# Reading a nanobody interface with a DUF4160 protein

The surface covered by this nanobody combines the target's N-terminal segment, a short strand, a nearby loop and the helical region near its C-terminus. The target is a DUF4160 domain-containing protein from Desulfovibrionaceae. All structures and binding outcomes here come from computation, not measurement.

Target sequence: MGTIKRFGKVRLAVFGGEHGRAHFHLAGPGFQCSLDLETLEMLASDAPPAVLRQVREWARANHDVIMAAWEEWNE

Starting nanobody: QVQLVESGGGLVQAGGSLRLSCAASGSTLSSYAIGWYRQAPGKQRDFLAVIFSSGRTAYADSVKGRFTISRDNAKNTAYLQMNSLKVEDTAVYYCAAASRETKDFDYWGQGTQVTVSS

Structure prediction before any mutation:
């Protein structure tokens, strides 16, 4: 599990050994979810709206970092 | 298990350049992904750049175009070239390694201080 970026107590990570569409994970106090890298839609679970806004902003600006990690660790 | 030691930090004026080194021992660096992070006082550790075992690199948007990550396998060392430095780049800089098995940055250096003065 590769943590790339932290937003307070929330971490954004790309896991290895996964399949399907490129996606990444958020983990924080009391929640864990995943987001599609291309659409930034949540694939499962919930996350606090304020952290989702920060994550989506960062993920848009840093798409290549997340995609590189996905491709290097899952393809 | 790999051990990492950063070096090359110091005091530099704004607009200047500095090259950091991350020397590895105990294992071959070429089989790891190597990342650089920094932590300014009172702030969280922040991602800067990664070089994967394949040689592929990626950069945080905040440093793209100013910082370059590279690796010299013969010296078992990774580098971070930092150009056009700003006062806000002042931080402790860390290198970290992720093995292919865990795909997690489990190994960290002790850090090297970079101070950018105006």
């Amino acid at each position: 599990m590769g943590t790339i970026k932290r937003f307070g107590k929330v971490r954004l990570a790309v896991f290895g050994g996964e399949h399907g569409r490129a996606h990444f994970h958020l983990a924080g106090p009391g929640f864990q979810c995943s987001l599609d890298l291309e659409t930034l839609e949540m694939l499962a679970s919930d996350a606090p709206p304020a952290v989702l806004r920060q994550v989506r902003e960062w993920a848009r600006a840093n798409h290549d970092v997340i995609m590189a990690a996905w491709e290097e660790w899952n393809e | 298990q790999v051990q990492l030691v950063e070096s090359g930090g110091g005091l530099v004026q704004a607009g200047g350049s500095l090259r950091l080194s991350c020397a590895a021992s105990g294992s071959t660096l070429s089989s790891y992904a190597i990342g650089w992070y920094r932590q300014a006082p009172g702030k969280q550790r922040d991602f800067l750049a990664v070089i994967f075992s394949s040689g592929r690199t990626a950069y945080a948007d905040s440093v793209k175009g100013r910082f370059t990550i590279s690796r010299d396998n013969a010296k078992n060392t990774a580098y971070l070239q930092m150009n056009s430095l700003k006062v806000e780049d002042t931080a402790v800089y860390y290198c970290a390694a992720a093995s292919r098995e865990t795909k997690d940055f489990d190994y960290w250096g002790q850090g090297t201080q970079v101070t950018v003065s105006s």

Numbering runs sequentially along each chain, without an antibody scheme. At the outset, binder CDR2 lies against target A68, A69, E71, E72 and W73, the framework meets the strand around target K5, and CDR3 reaches target M1, G2 and G16. Each variant is compared with the parent sequence, the best design up to that point. Substitutions are always in the binder.

## 1. K103->R and F105->D

Against the starting design, this variant wins on predicted affinity. In CDR3, K103 makes a backbone hydrogen bond with target G2 and packs on G16 and W73; R103 instead packs on target F15 and hydrogen-bonds with R11 and G16. F105 only grazes the target, whereas D105 hydrogen-bonds to target T3 and forms a salt bridge with R6.

A carboxylate plausibly suits this polar, basic patch, but the whole pose shifts and neither substitution is isolated. Both enter the parent sequence.

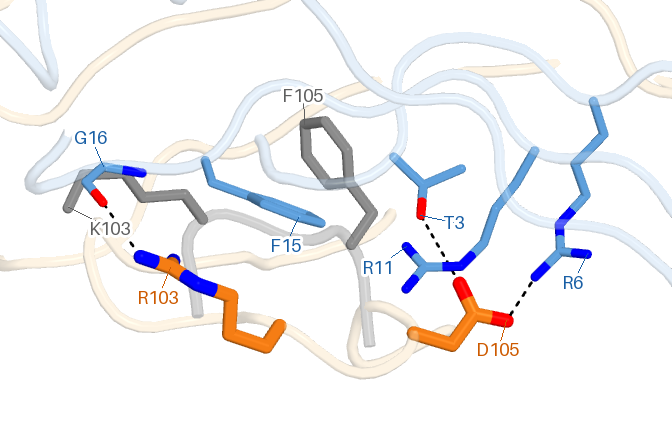
K103->R and F105->D near target T3, R6, R11, F15 and G16, with the old binder laid onto the new pose, old side chains gray, new ones orange and target residues blue. Here and below, any dashes link polar atoms that lie close in one sampled model; the text goes by what most predictions agree on, which may be fewer bonds.

## 2. I34->V, R56->G and D104->R

Together, these substitutions are predicted to impair binding severely. No reliable pose emerges, so only the old contacts can guide us. I34 in CDR1 has no steady contact, and D104 in CDR3 brushes target R11. R56 in CDR2 packs on target A68 and pairs with E71, which glycine cannot do. Arginine at 104 might also repel target R11. The parent sequence stands.

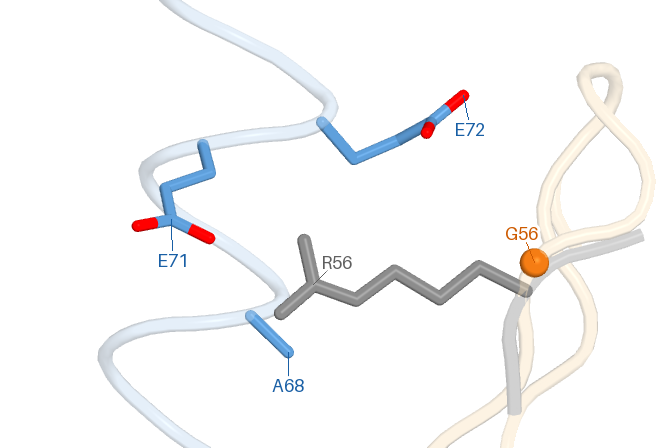
R56->G beside target A68, E71 and E72.

## 3. G35->N, S54->T and Y59->F

In this variant, modelled recognition of the target is intact. T54 in CDR2 keeps serine's hydrogen bond to target E72 and adds packing against it, so retaining the hydroxyl may explain the tolerance. Position 35 in CDR1 and position 59 in CDR2 make only glancing contact before and after. With no clear gain, none is carried forward.

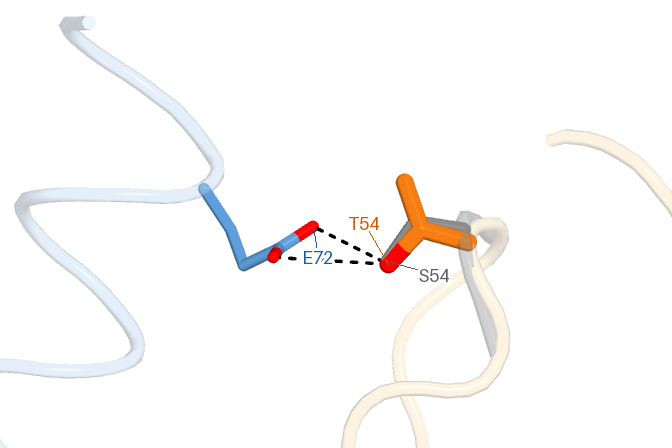
S54->T beside target E72.

## 4. A33->L and Y59->G

The predicted effect of this pair is strongly negative. A33 in CDR1 packs on target M1 and W73, while L33 keeps only W73, and CDR3 loses contacts with target M1, R11 and G16. Leucine may crowd the loop. Position 59 remains peripheral, but its ring, preserved in the tolerated phenylalanine variant, may support the nanobody itself. Neither substitution is kept.

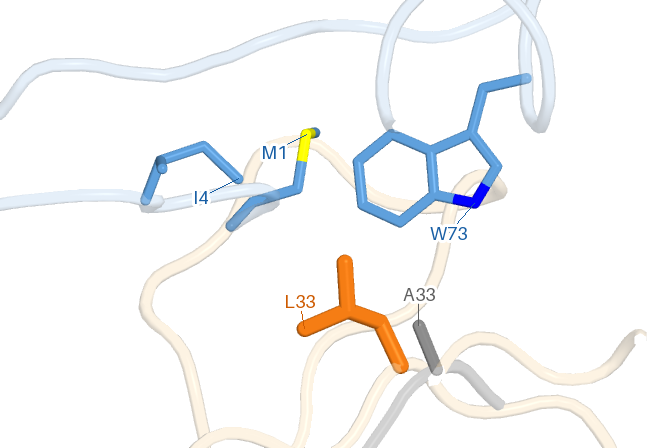
A33->L near target M1, I4 and W73.

## 5. V50->I, A98->V and R100->K

Against the parent sequence, this variant wins on computed affinity. In CDR3, A98 packs on target M1, whereas V98 packs on G2 and T3. K100 gives up arginine's hydrogen bond to the backbone of target W73, but keeps the packing there and the backbone bond with G16, on which it now also packs. Position 50 in CDR2 remains a light contact.

Binder S99 gains backbone hydrogen bonds with target M1 and G2, suggesting that CDR3 fits the N-terminus more closely. All three substitutions are adopted and share the credit.

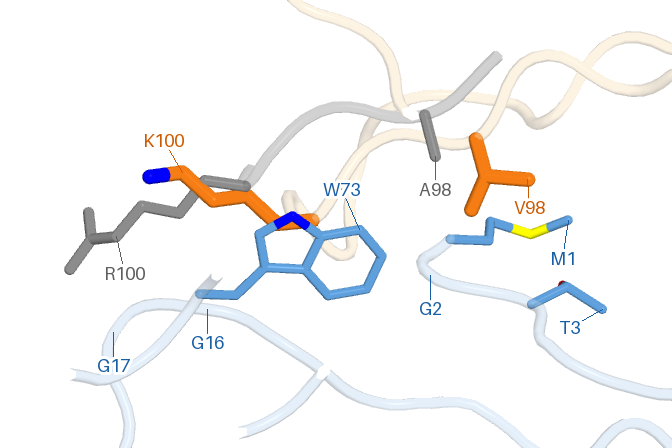
A98->V and R100->K near target M1, G2, T3, G16 and W73.

## 6. S53->R, V98->S and D106->V

When introduced into this binder, these substitutions greatly impair predicted binding. D106 in CDR3 hydrogen-bonds to the backbone of target M1 and G2, packs on M1 and hydrogen-bonds to T3. Valine has no polar side-chain group and merely skims T3. S98 loses valine's packing on target G2 and T3, and R53 in CDR2 loses a faint contact with target E72. A weakened hold on the N-terminus is the likely cause, and the parent sequence stays.

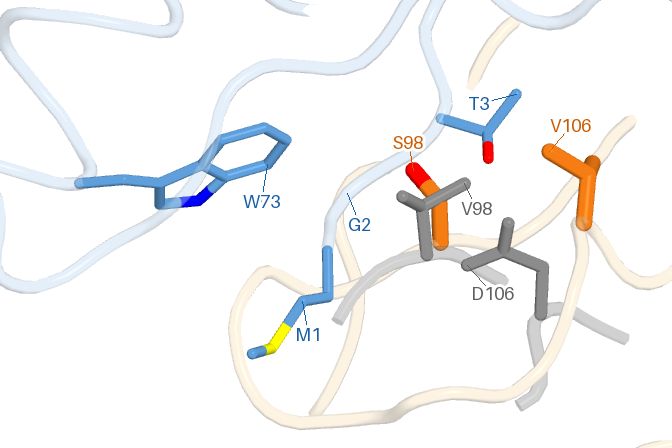
V98->S and D106->V near target M1, G2, T3 and W73.

## 7. V98->A and K100->R

Here, modelled recognition of the target is much poorer. A98 only brushes target G2 and W73. R100 regains its hydrogen bond to target W73 but loses lysine's contacts with G16, and binder S99 loses its backbone bond with target G2.

These reversions leave I50 in place, so isoleucine alone does not appear to account for the gain in variant 5. V98 and K100 are retained.

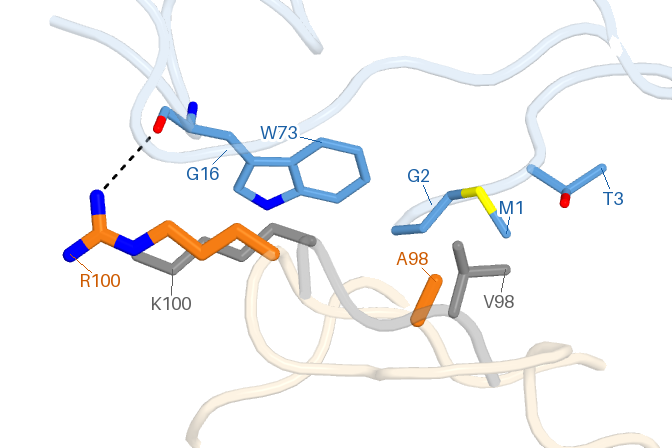
V98->A and K100->R near target G2, T3, G16 and W73.

## 8. R56->S and V98->A

The computed effect on binding is strongly negative. Serine is too short and neutral to reproduce the packing of R56 on target A68 and E71 or its salt bridge with E71. A98 again loses the packing on target G2 and T3. Two separate parts of the interface suffer, so the loss cannot be apportioned. The parent sequence is unchanged.

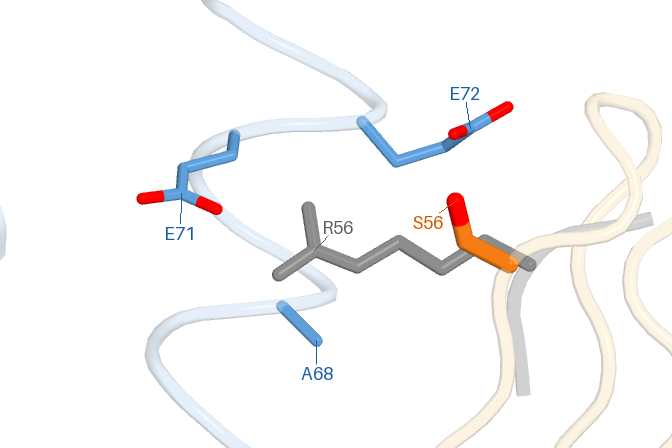
R56->S beside target A68, E71 and E72.

## 9. A58->V, V98->H and D106->S

This variant loses to the parent sequence on predicted affinity. V58 in CDR2 extends alanine's packing on target V65 to D64. H98 packs on target G2 and W73 but leaves T3. S106 bonds only to the backbone of target T3, giving up M1 and G2. The new packing apparently cannot compensate for the lost contacts, and nothing is carried forward.

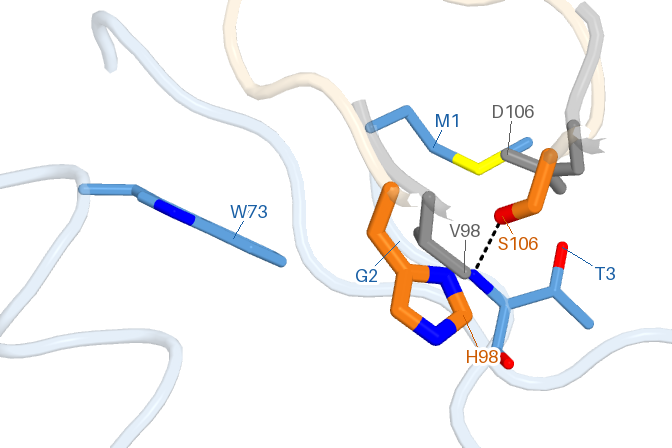
V98->H and D106->S near target M1, G2, T3 and W73.

## 10. S53->G and D105->G

These substitutions are predicted to impair binding. Position 53 grazes target E72 either way. In the current parent sequence, D105 only brushes target M1, and G105 has no steady contact, so direct contacts explain little. Glycine's flexibility may unsettle CDR3: binder S99 and E101 lose backbone bonds with target M1, and K100 trades its bond with G16 for one with M1. Neither glycine is kept.

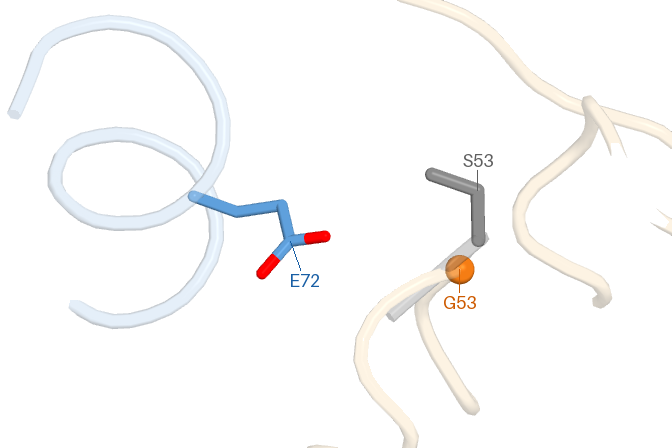
S53->G beside target E72.

## 11. S53->L and D106->N

In this variant, predicted recognition is poorer. L53, like serine, hardly engages target E72. Asparagine resembles aspartate in shape but lacks its charge, and N106 bonds only to the backbone of target T3. Neighboring CDR3 backbone bonds also rearrange. This suggests that holding target M1 and G2 takes a carboxylate, although leucine may contribute to the loss. The parent sequence stands.

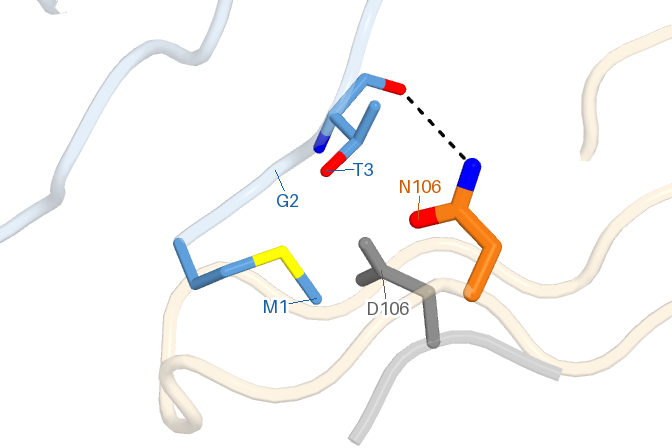
D106->N near target M1, G2 and T3.

## 12. S53->N and E101->D

The modelled effect of this pair is essentially neutral. N53 remains at the fringe of target E72. In CDR3, D101 keeps glutamate's backbone hydrogen bond with target M1. A contact made through the main chain can survive a shorter side chain, which probably explains the tolerance. Neither substitution is adopted.

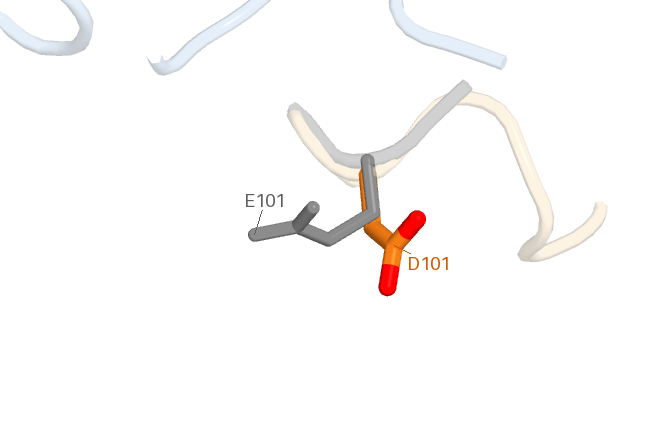
E101->D, with no target residue close enough to be drawn.

## 13. V98->A, K100->R and T102->D

Against the parent sequence, this variant loses heavily on computed affinity. A98 packs on target G2 but not T3, and R100 keeps target W73 while losing G16. In CDR3, D102 exchanges threonine's packing on target F15 for a backbone bond with M1. The outcome resembles variant 7, so aspartate offers no evident rescue of the two reversions. The parent sequence stays.

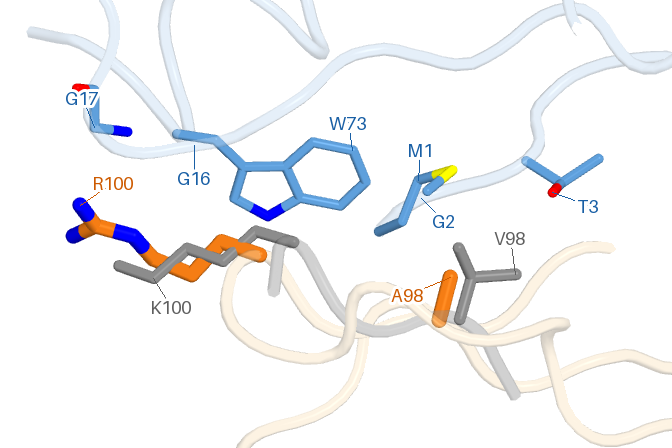
V98->A and K100->R near target G2, T3, G16 and W73.

## 14. S54->G and D106->I

Together, these substitutions sharply impair modelled binding. G54 keeps the backbone bond to target E72 but lacks the hydroxyl that serine and threonine offer it. I106 packs on target T3 without any of aspartate's hydrogen bonds, and binder S99 loses its bonds with target M1 and G2. Both positions seem better served by polar side chains, and neither substitution is kept.

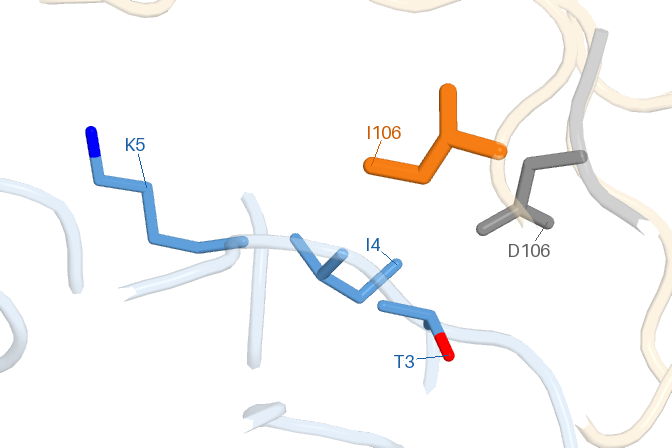
D106->I near target T3, I4 and K5, with the old binder laid onto the new pose.

## 15. A58->I, D104->Y and D106->E

Predicted recognition is far poorer in this variant. I58 packs more widely than alanine, reaching target D64, V65 and A68. Y104 packs on target R11 in place of a backbone bond with M1. E106 retains the negative charge yet makes no steady contact, suggesting that reach matters along with charge, although the two bulkier substitutions could also displace it. The parent sequence is retained.

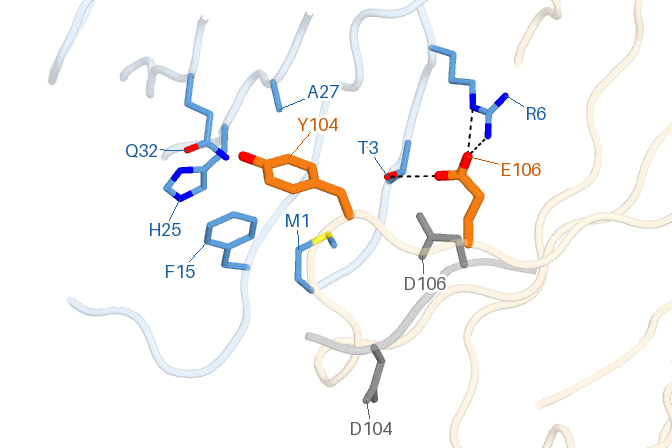
D104->Y and D106->E near target M1, T3, R6 and F15, with the old binder laid onto the new pose.

## 16. T102->I and D106->R

The expected effect on binding is negative. I102 loses threonine's packing on target F15 and only skims M1. R106 makes no steady contact, and binder S99 again loses its bonds with target M1 and G2. A long, positive hydrogen-bond donor is presumably a poor replacement for a short acceptor beside these backbone groups. Neither substitution is carried forward.

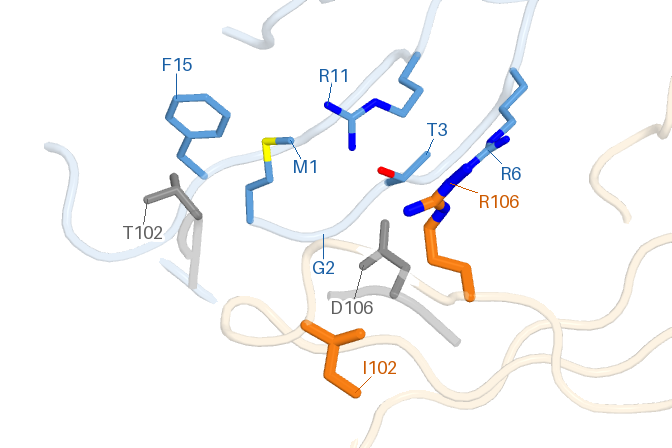
T102->I and D106->R near target M1, G2, T3 and F15.

## 17. I50->V and D106->N

This variant loses to the parent sequence by a wide margin on predicted affinity. I50 lightly touches target I4 and V65, while V50 reaches only V65. N106 again bonds only to the backbone of target T3. The loss is larger than in variant 11, hinting that isoleucine helps fill this hydrophobic spot, though such slight contacts explain little and the variants also differ at position 53. The parent sequence stands.

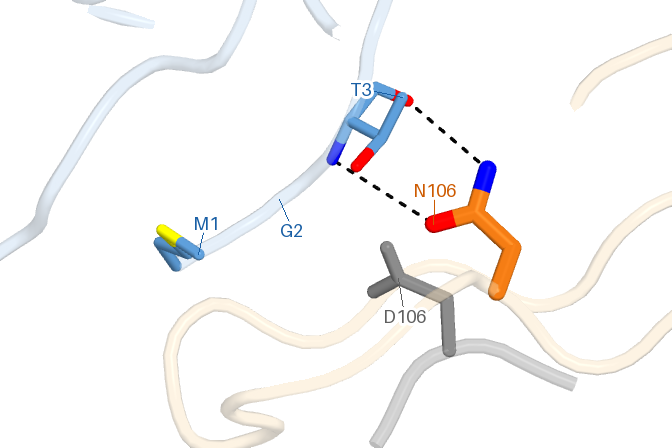
D106->N near target M1, G2 and T3.

## What this target wants from a binder

The best design overall is variant 5, carrying V50->I, A98->V, R100->K, K103->R and F105->D. It is predicted to bind far better than the starting nanobody, with moderate confidence in the modelled interface.

Final sequence: QVQLVESGGGLVQAGGSLRLSCAASGSTLSSYAIGWYRQAPGKQRDFLAIIFSSGRTAYADSVKGRFTISRDNAKNTAYLQMNSLKVEDTAVYYCAAVSKETRDDDYWGQGTQVTVSS

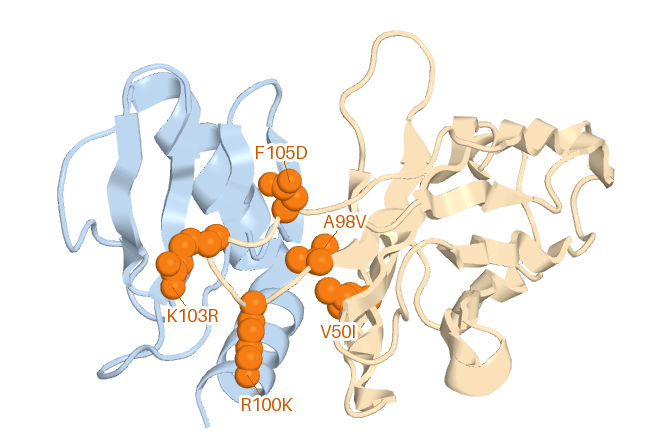
The final complex, with the target pale blue, the binder pale orange and side chains that differ from the start as orange spheres.

The predictions favor a CDR3 fitted closely around the target's N-terminus. They favor a short carboxylate at binder 106 for target M1, G2 and T3, a compact branched valine at 98, and lysine at 100 against target G16 and W73. Binder S99, E101 and D104 add backbone hydrogen bonds there.

Along the helical surface, the models favor an aromatic residue at binder 52, a small hydroxyl side chain at 54 for target E72, and arginine at 56 for target E71. In the framework, Y37 packs on target I4, F47 packs on target W58 and V65, and D46 pairs with target K5. Position 52 and these framework residues are never varied, so their roles rest on structure alone.

Because substitutions always come in groups, each preference is an inference. The predictions argue most consistently against replacing D106 or V98. They also discourage shortening R56, restoring arginine at 100, introducing glycines, and adding bulk that gains packing while the N-terminal hydrogen bonds are lost.